# Editing a minibinder against a bacterial UPF0175 family protein

Target, a bacterial UPF0175 family protein: MALSLDVQIPEHLKTTLELAGYSPETLSREARRTLAAYLYTRNILTLAQAAELADMPVREFIPFLAGMGLPVINYPPDELAHDIESIEWQIQER

Starting binder, 63 residues: SEQMYRIAVRVFLKVVEQRDVDAYEELAEFLQDLIEEYEAEGEGDSEEARLLRRMKEYIEEQM

The two are predicted to dock like this:
Amino acid sequence: MALSLDVQIPEHLKTTLELAGYSPETLSREARRTLAAYLYTRNILTLAQAAELADMPVREFIPFLAGMGLPVINYPPDELAHDIESIEWQIQER
Amino acid sequence: SEQMYRIAVRVFLKVVEQRDVDAYEELAEFLQDLIEEYEAEGEGDSEEARLLRRMKEYIEEQM
Repeated sequence: MALSLDVQIPEHLKTTLELAGYSPETLSREARRTLAAYLYTRNILTLAQAAELADMPVREFIPFLAGMGLPVINYPPDELAHDIESIEWQIQER
Repeated sequence: SEQMYRIAVRVFLKVVEQRDVDAYEELAEFLQDLIEEYEAEGEGDSEEARLLRRMKEYIEEQM
């Protein structure tokens, strides 16, 4: 049985969201994608699981993560160098 | 393009560490698309493009 969420939007915010171009359908889609990205960055979901929750192929989900501006893509230069070193260790180990 | 390289590095590391095998094929496709973007911009011999190729080869070997 699938998990269903109920999100109440305060009445006074409906007009603001409609003027910004949101509908219940687009709000729902944006909420799923945002939640998926959040759970991925929290290491709760794997990349494949988060892409499934977002209803996106992994290949599209990766650029979506980049567009979210999450810490995973705006990390300090020394963290990038460390991650590259970790990758090189992984690749060399067979 | 720099932004895409950074996320490719982070995502690859997590996919490999977690053995996220369901992501392998599409990750390899994403890496190939990014490699082609580097080549189209004249950066095919960059250190970034070379690492992206090694990452893609590694994922493909695990498939």

All structures and outcomes here come from computation, not from measurement.

## p.Glu29Met

Is p.Glu29Met an upgrade on the starting binder?

Prediction: Yes, an upgrade. Glu29, in the binder's second helix, forms a salt bridge with target Arg59, whereas methionine packs against that residue. Arginine has a hydrocarbon stem beneath its charged tip, and covering it may be worth more than an ion pair that competes with water. This candidate becomes the incumbent, the design to beat.

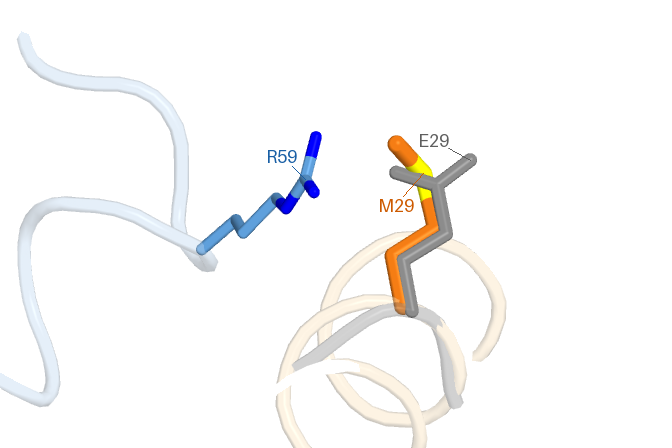
p.Glu29Met beside target Arg59, with the old side chain gray, the new one orange and target residues blue. Each close-up shows one of several predicted models, with close polar atoms joined by dashes; the description keeps to bonds found in a majority of the models.

## p.Asp20Ser and p.Arg54Tyr

Is complex formation favoured or disfavoured by p.Asp20Ser with p.Arg54Tyr?

Prediction: Strongly disfavoured. Binder loop residue Asp20 rests against target Thr46 and hydrogen-bonds to the backbone of Leu47 and Ala48; serine only grazes Thr46. In the binder's third helix, Tyr54 keeps arginine's contact with target Ile91 and adds Ile87. The lost loop bonds are a plausible cause, though the edits are not tested separately.

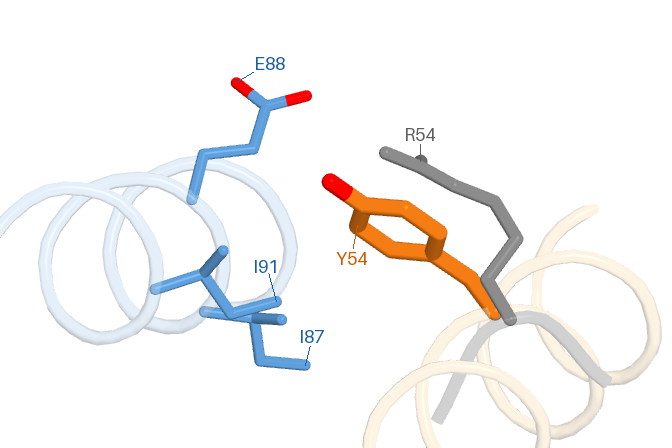
p.Arg54Tyr with target Ile87, Glu88 and Ile91.

## p.Gln3Glu and p.Met29Glu

Do p.Gln3Glu and p.Met29Glu hurt binding?

Prediction: Yes, they hurt it. Early in the binder's first helix, Gln3 hydrogen-bonds to the backbone of target Ala66. Glutamate, lacking the amide donor, only packs there. Binder Glu29 restores the salt bridge to target Arg59, undoing the earlier gain, so that reversal could explain the decline without any cost at position 3.

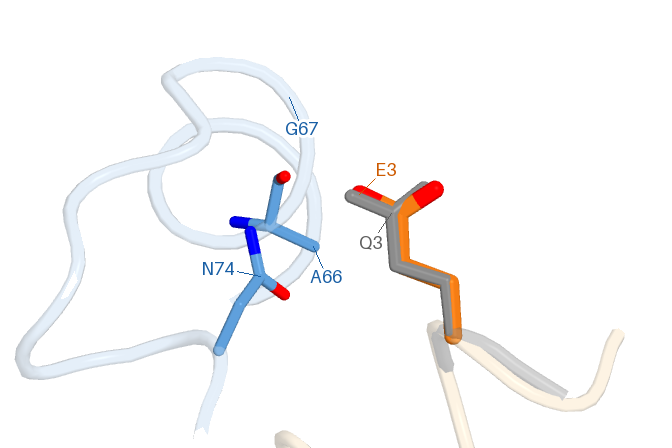
p.Gln3Glu with target Ala66, Gly67 and Asn74.

## p.Val16Asn and p.Phe30Ile

Is p.Val16Asn with p.Phe30Ile an upgrade?

Prediction: No, a large downgrade. Binder Val16, in the first helix, just brushes target Gln90, and asparagine gains a hydrogen bond to it. In the second helix, Ile30 meets the same target residues as phenylalanine: Arg59, Ile62 and Pro63. Nearby, binder Val11 loses target Ile62 and binder Met29 loses target Arg59. Replacing the broad ring may unsettle this patch, but asparagine could also weaken its helix.

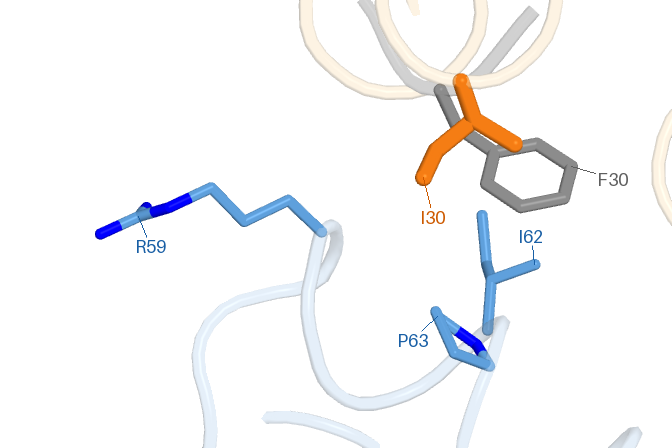
p.Phe30Ile with target Arg59, Ile62 and Pro63.

## p.Ala23Phe

Does p.Ala23Phe favour or disfavour complex formation?

Prediction: It strongly disfavours it. Ala23, in the binder's second helix, tucks its methyl group against target Leu47 and Val58. With phenylalanine, the binder cannot be placed reliably on the target, so there are no new contacts to trust. The site probably has no room for a ring.

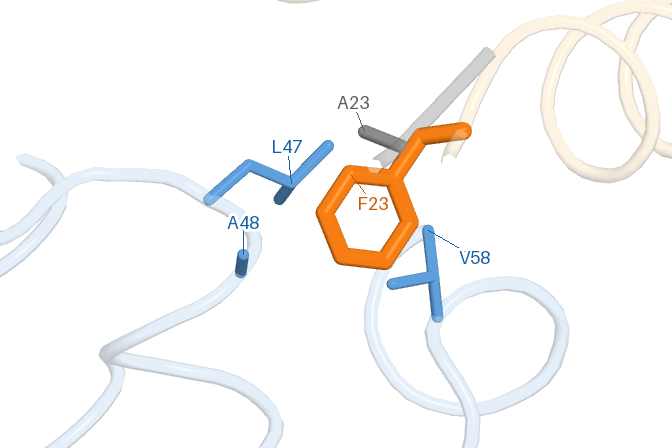
p.Ala23Phe with target Leu47, Ala48 and Val58.

## p.Arg6Ile and p.Val9Phe

Does binding suffer from p.Arg6Ile with p.Val9Phe?

Prediction: Yes, badly. In the binder's first helix, Arg6 lies against target Tyr75, while isoleucine finds no lasting contact. Binder Val9 meets target Leu80, Asp83, Ile84 and Ile87; phenylalanine keeps only Leu80 and Ile84. Binder Arg10 also loses its bonds to target Val72 and Glu79. The bulky ring may displace the helix, although either edit could be responsible.

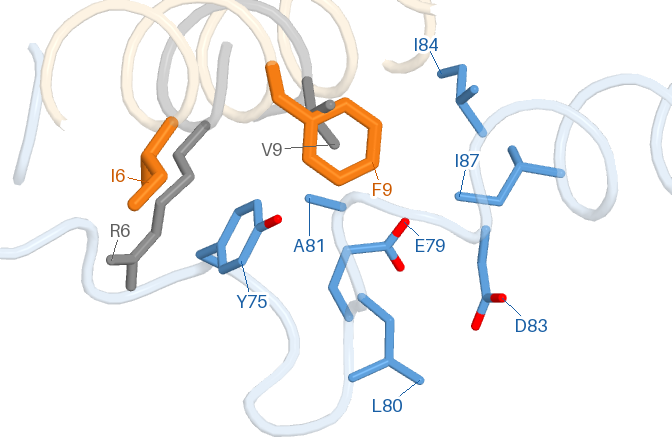
p.Val9Phe and p.Arg6Ile with target residues including Tyr75, Leu80, Ile84 and Ile87.

## p.Ala23Arg and p.Phe30Tyr

Are p.Ala23Arg and p.Phe30Tyr an upgrade?

Prediction: No, a steep downgrade. The incumbent sets Ala23 against target Leu47 and Val58, and Phe30 against target Arg59, Ile62 and Pro63. The candidate yields no dependable bound arrangement. Given the phenylalanine result at position 23, a long, charged arginine there may be enough to explain this, leaving the effect of tyrosine's hydroxyl unknown.

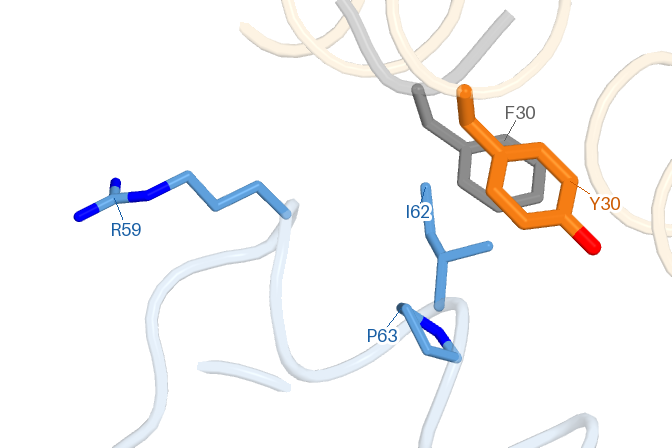
p.Phe30Tyr with target Arg59, Ile62 and Pro63.

## p.Arg6Leu and p.Lys14Arg

Is complex formation favoured or disfavoured by p.Arg6Leu with p.Lys14Arg?

Prediction: Favoured. Binder Leu6 keeps the contact with target Tyr75 and adds Leu80, a good match for a nonpolar side chain. Further along the first helix, Arg14 retains lysine's hydrogen bonds to target Asn43 and the Tyr40 backbone, and adds one to the Leu45 backbone. Arginine's forked tip can donate to several acceptors at once. Either edit may supply the gain, and both enter the incumbent.

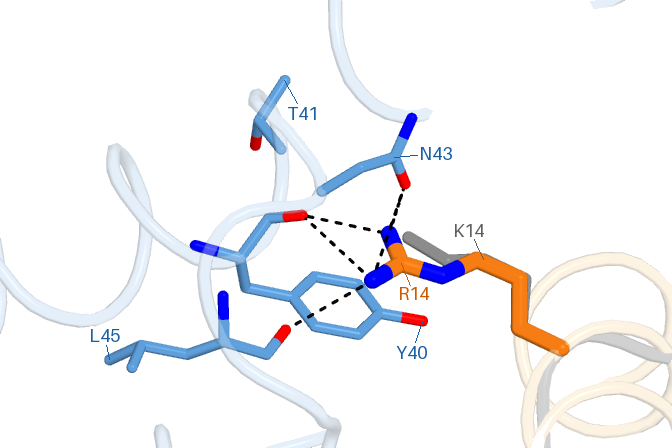
p.Lys14Arg with target Tyr40, Thr41, Asn43 and Leu45.

## p.Glu26Gly

Does p.Glu26Gly hurt binding?

Prediction: No, it helps. Glu26, in the binder's second helix, packs against target Val58 and Arg59 and hydrogen-bonds to the Arg59 backbone. Glycine scarcely reaches either. Elsewhere, binder Ala23 gains contact with target Leu47, and binder Glu61 with target Arg94. Removing the side chain may let the binder settle better, though the contacts do not establish why. The incumbent now carries Gly26.

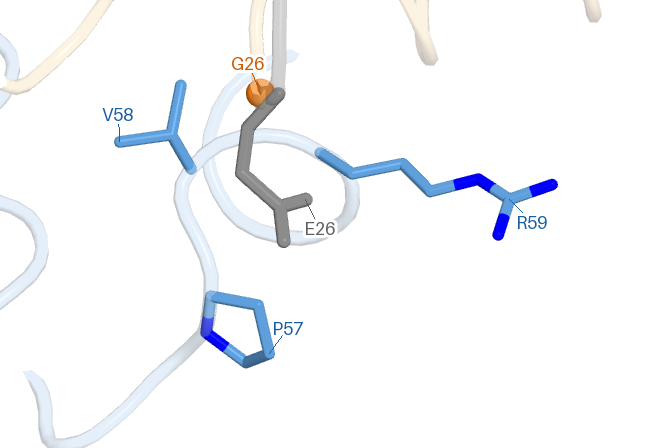
p.Glu26Gly with target Pro57, Val58 and Arg59.

## p.Val9Leu

Is p.Val9Leu an upgrade?

Prediction: No, more of a sidegrade. Binder Val9 now touches target Tyr75, Leu80 and Ile87, whereas leucine touches Ile84 and Ile87. One set of hydrophobic contacts seems to substitute for another. The incumbent keeps valine.

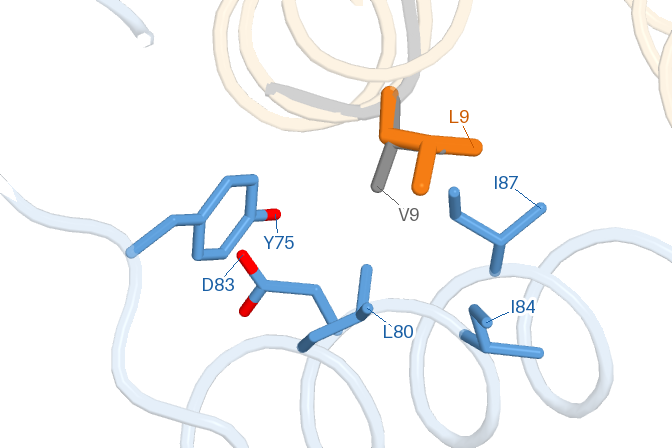
p.Val9Leu with target Tyr75, Leu80, Asp83, Ile84 and Ile87.

## p.Arg14Trp

Does p.Arg14Trp favour or disfavour complex formation?

Prediction: It strongly disfavours it. Binder Trp14 still lies against target Tyr40 and Asn43, but arginine's hydrogen bonds to Asn43 and to the backbone of Tyr40 and Leu45 all vanish. Binder Gln3 also lets go of target Ala66. This site appears to need a flexible donor, which a rigid ring cannot replace.

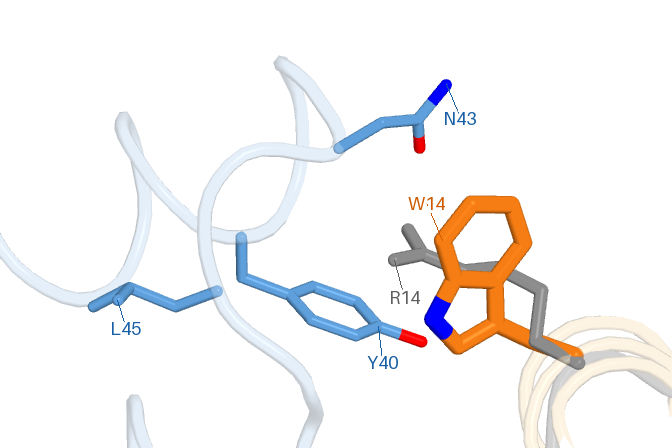
p.Arg14Trp with target Tyr40, Asn43 and Leu45.

## p.Ile7Ala

Does p.Ile7Ala weaken binding?

Prediction: No, binding is essentially unchanged. Ile7, in the binder's first helix, nestles among target Ile62, Ala66, Val72 and Ile73, while alanine touches only Pro71. The contacts do not explain why this loss costs so little: a well-surrounded residue need not be essential. Ile7 stays in the incumbent.

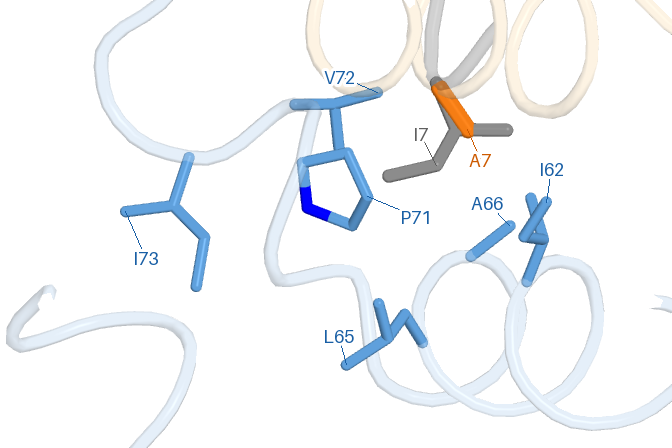
p.Ile7Ala with target Ile62, Leu65, Ala66, Pro71, Val72 and Ile73.

## p.Ile7Glu and p.Phe30Gly

Is p.Ile7Glu with p.Phe30Gly an upgrade?

Prediction: No, a major downgrade. Binder Glu7 exchanges isoleucine's contacts for target Leu65 and Ala66, putting a charge on a nonpolar surface. Binder Gly30 gives up the ring's packing on target Ile62 and Pro63 and only skims Arg59. Since alanine is tolerated at position 7, lost isoleucine packing is an unlikely explanation by itself. The charge, the missing ring or both are likelier.

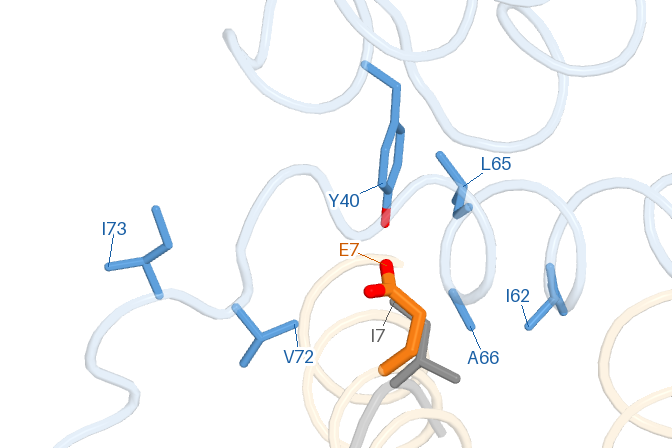
p.Ile7Glu with target residues including Ile62, Leu65, Ala66 and Ile73.

## p.Asp22Tyr

Is complex formation favoured or disfavoured by p.Asp22Tyr?

Prediction: Neither; formation is about the same. Asp22, in the binder's second helix, has only glancing contact with target Ala48, and so does tyrosine. The position probably lies too far toward the rim for a ring to help. The edit is not kept.

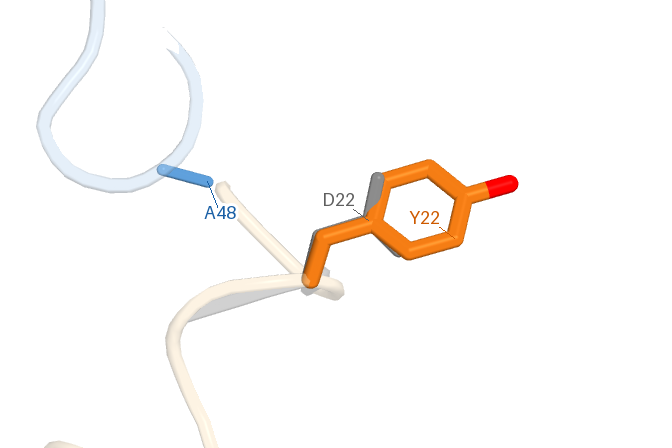
p.Asp22Tyr beside target Ala48.

## p.Ala23Ile

Does p.Ala23Ile hurt binding?

Prediction: Yes, severely. Binder Ala23 fits against target Leu47, Ala48 and Val58, and isoleucine loses Leu47 despite being larger. Binder Asp20 also loses its packing on target Thr46, and binder Gln3 its hold on target Ala66. As with phenylalanine, extra bulk here seems to wedge the partners apart.

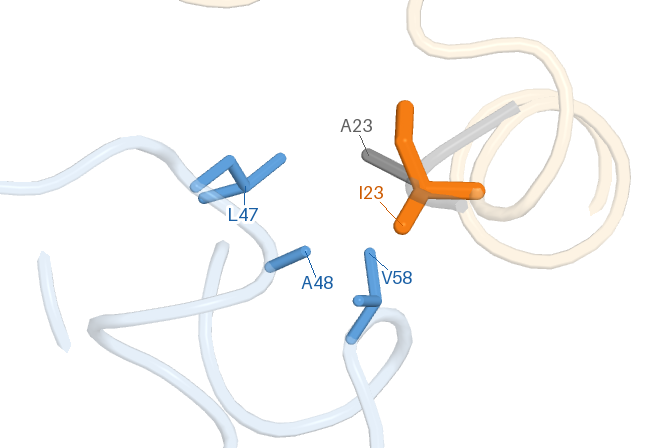
p.Ala23Ile with target Leu47, Ala48 and Val58.

## p.Val9Ile and p.Gln18Asn

Are p.Val9Ile and p.Gln18Asn an upgrade?

Prediction: No, a sidegrade. Binder Ile9 keeps valine's contacts with target Tyr75, Leu80 and Ile87 and adds Asp83 and Ile84. At the end of the first helix, binder position 18 hardly meets target Thr46 with either amide. Valine may already fill its site adequately, and neither edit is adopted.

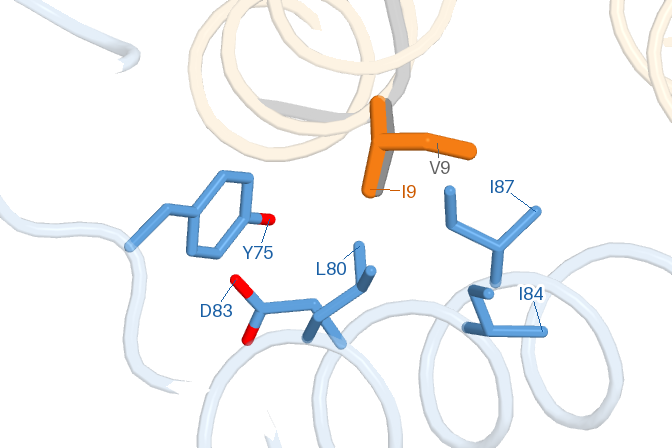
p.Val9Ile with target Tyr75, Leu80, Asp83, Ile84 and Ile87.

## p.Arg10His

Does p.Arg10His favour or disfavour complex formation?

Prediction: Neither, to any clear degree. Arg10, in the binder's first helix, hydrogen-bonds to the backbone of target Pro71 and Val72, leans on Tyr75 and forms a salt bridge with Glu79. Histidine instead hydrogen-bonds to target Tyr40 and packs against it and Val72. These new contacts may offset the losses. The incumbent retains arginine.

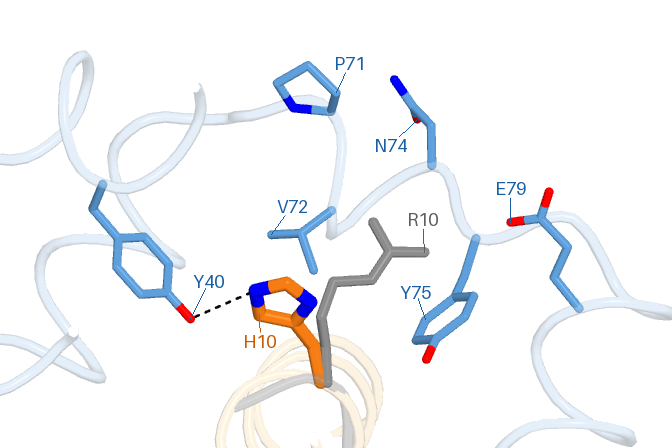
p.Arg10His with target residues including Tyr40, Pro71, Val72, Tyr75 and Glu79.

## p.Asp22Met and p.Glu61Thr

Do p.Asp22Met and p.Glu61Thr harm binding?

Prediction: No, binding changes little. Binder Met22, like aspartate, only brushes target Ala48. In the binder's third helix, Glu61 forms a salt bridge with target Arg94, while threonine makes no stable contact. That pair sits near both chain ends and is probably too exposed and mobile to contribute much. The incumbent stands.

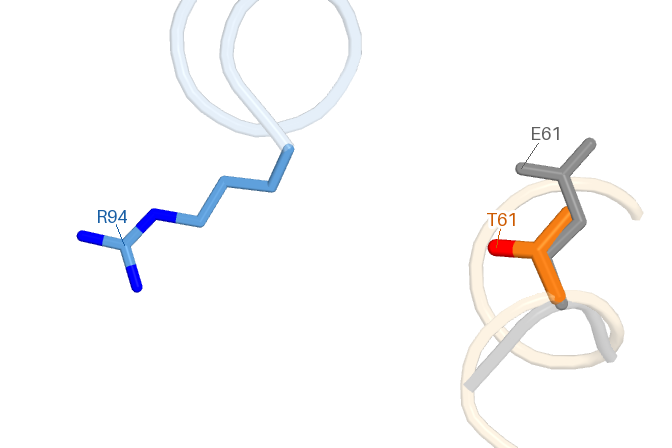
p.Glu61Thr beside target Arg94.

## What this target wants from a binder

The best design carries p.Arg6Leu, p.Lys14Arg, p.Glu26Gly and p.Glu29Met. It is predicted to bind far better than the starting binder, with a confidently modelled interface.

Final sequence: SEQMYLIAVRVFLRVVEQRDVDAYEGLAMFLQDLIEEYEAEGEGDSEEARLLRRMKEYIEEQM

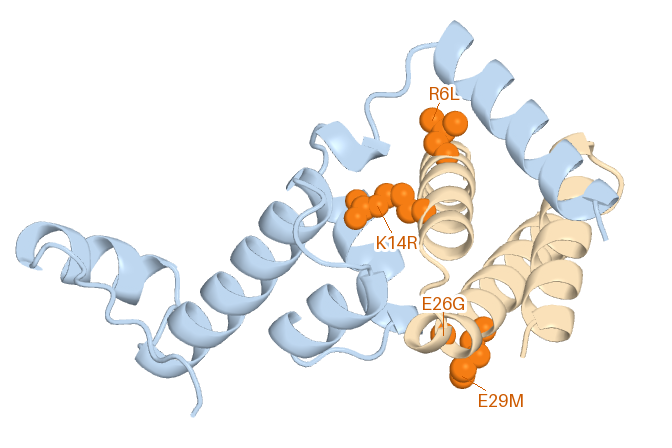
The final complex, with the target pale blue, the binder pale orange and side chains that differ from the start as orange spheres.

Along the binder's first helix, the predictions favour a flexible hydrogen-bond donor at position 14, facing target Tyr40, Asn43 and Leu45. Arginine serves there, and tryptophan is best avoided. Leucine at 6, adopted together with Arg14, suits target Tyr75 and Leu80. Position 9 accepts valine, leucine or isoleucine, while phenylalanine is suspect. Positions 7 and 10 tolerate alanine and histidine, respectively.

On the second helix, the predictions favour little bulk near target Leu47 and Val58: alanine at 23, where every larger residue tried comes with a steep decline, and glycine over glutamate at 26. Against target Arg59, methionine at 29 is preferred to glutamate's salt bridge.

The predictions also support keeping binder Asp20, which bonds to the backbone of target Leu47 and Ala48, and binder Phe30, which covers target Ile62 and Pro63, although both are changed only alongside other edits. Binder Phe12, Leu13, Leu51, Met55 and Tyr58 supply packing along the target stretch from Asp83 to Arg94, but their importance is untested. The edits tried at binder rim positions 18, 22 and 61 offer no predicted gain.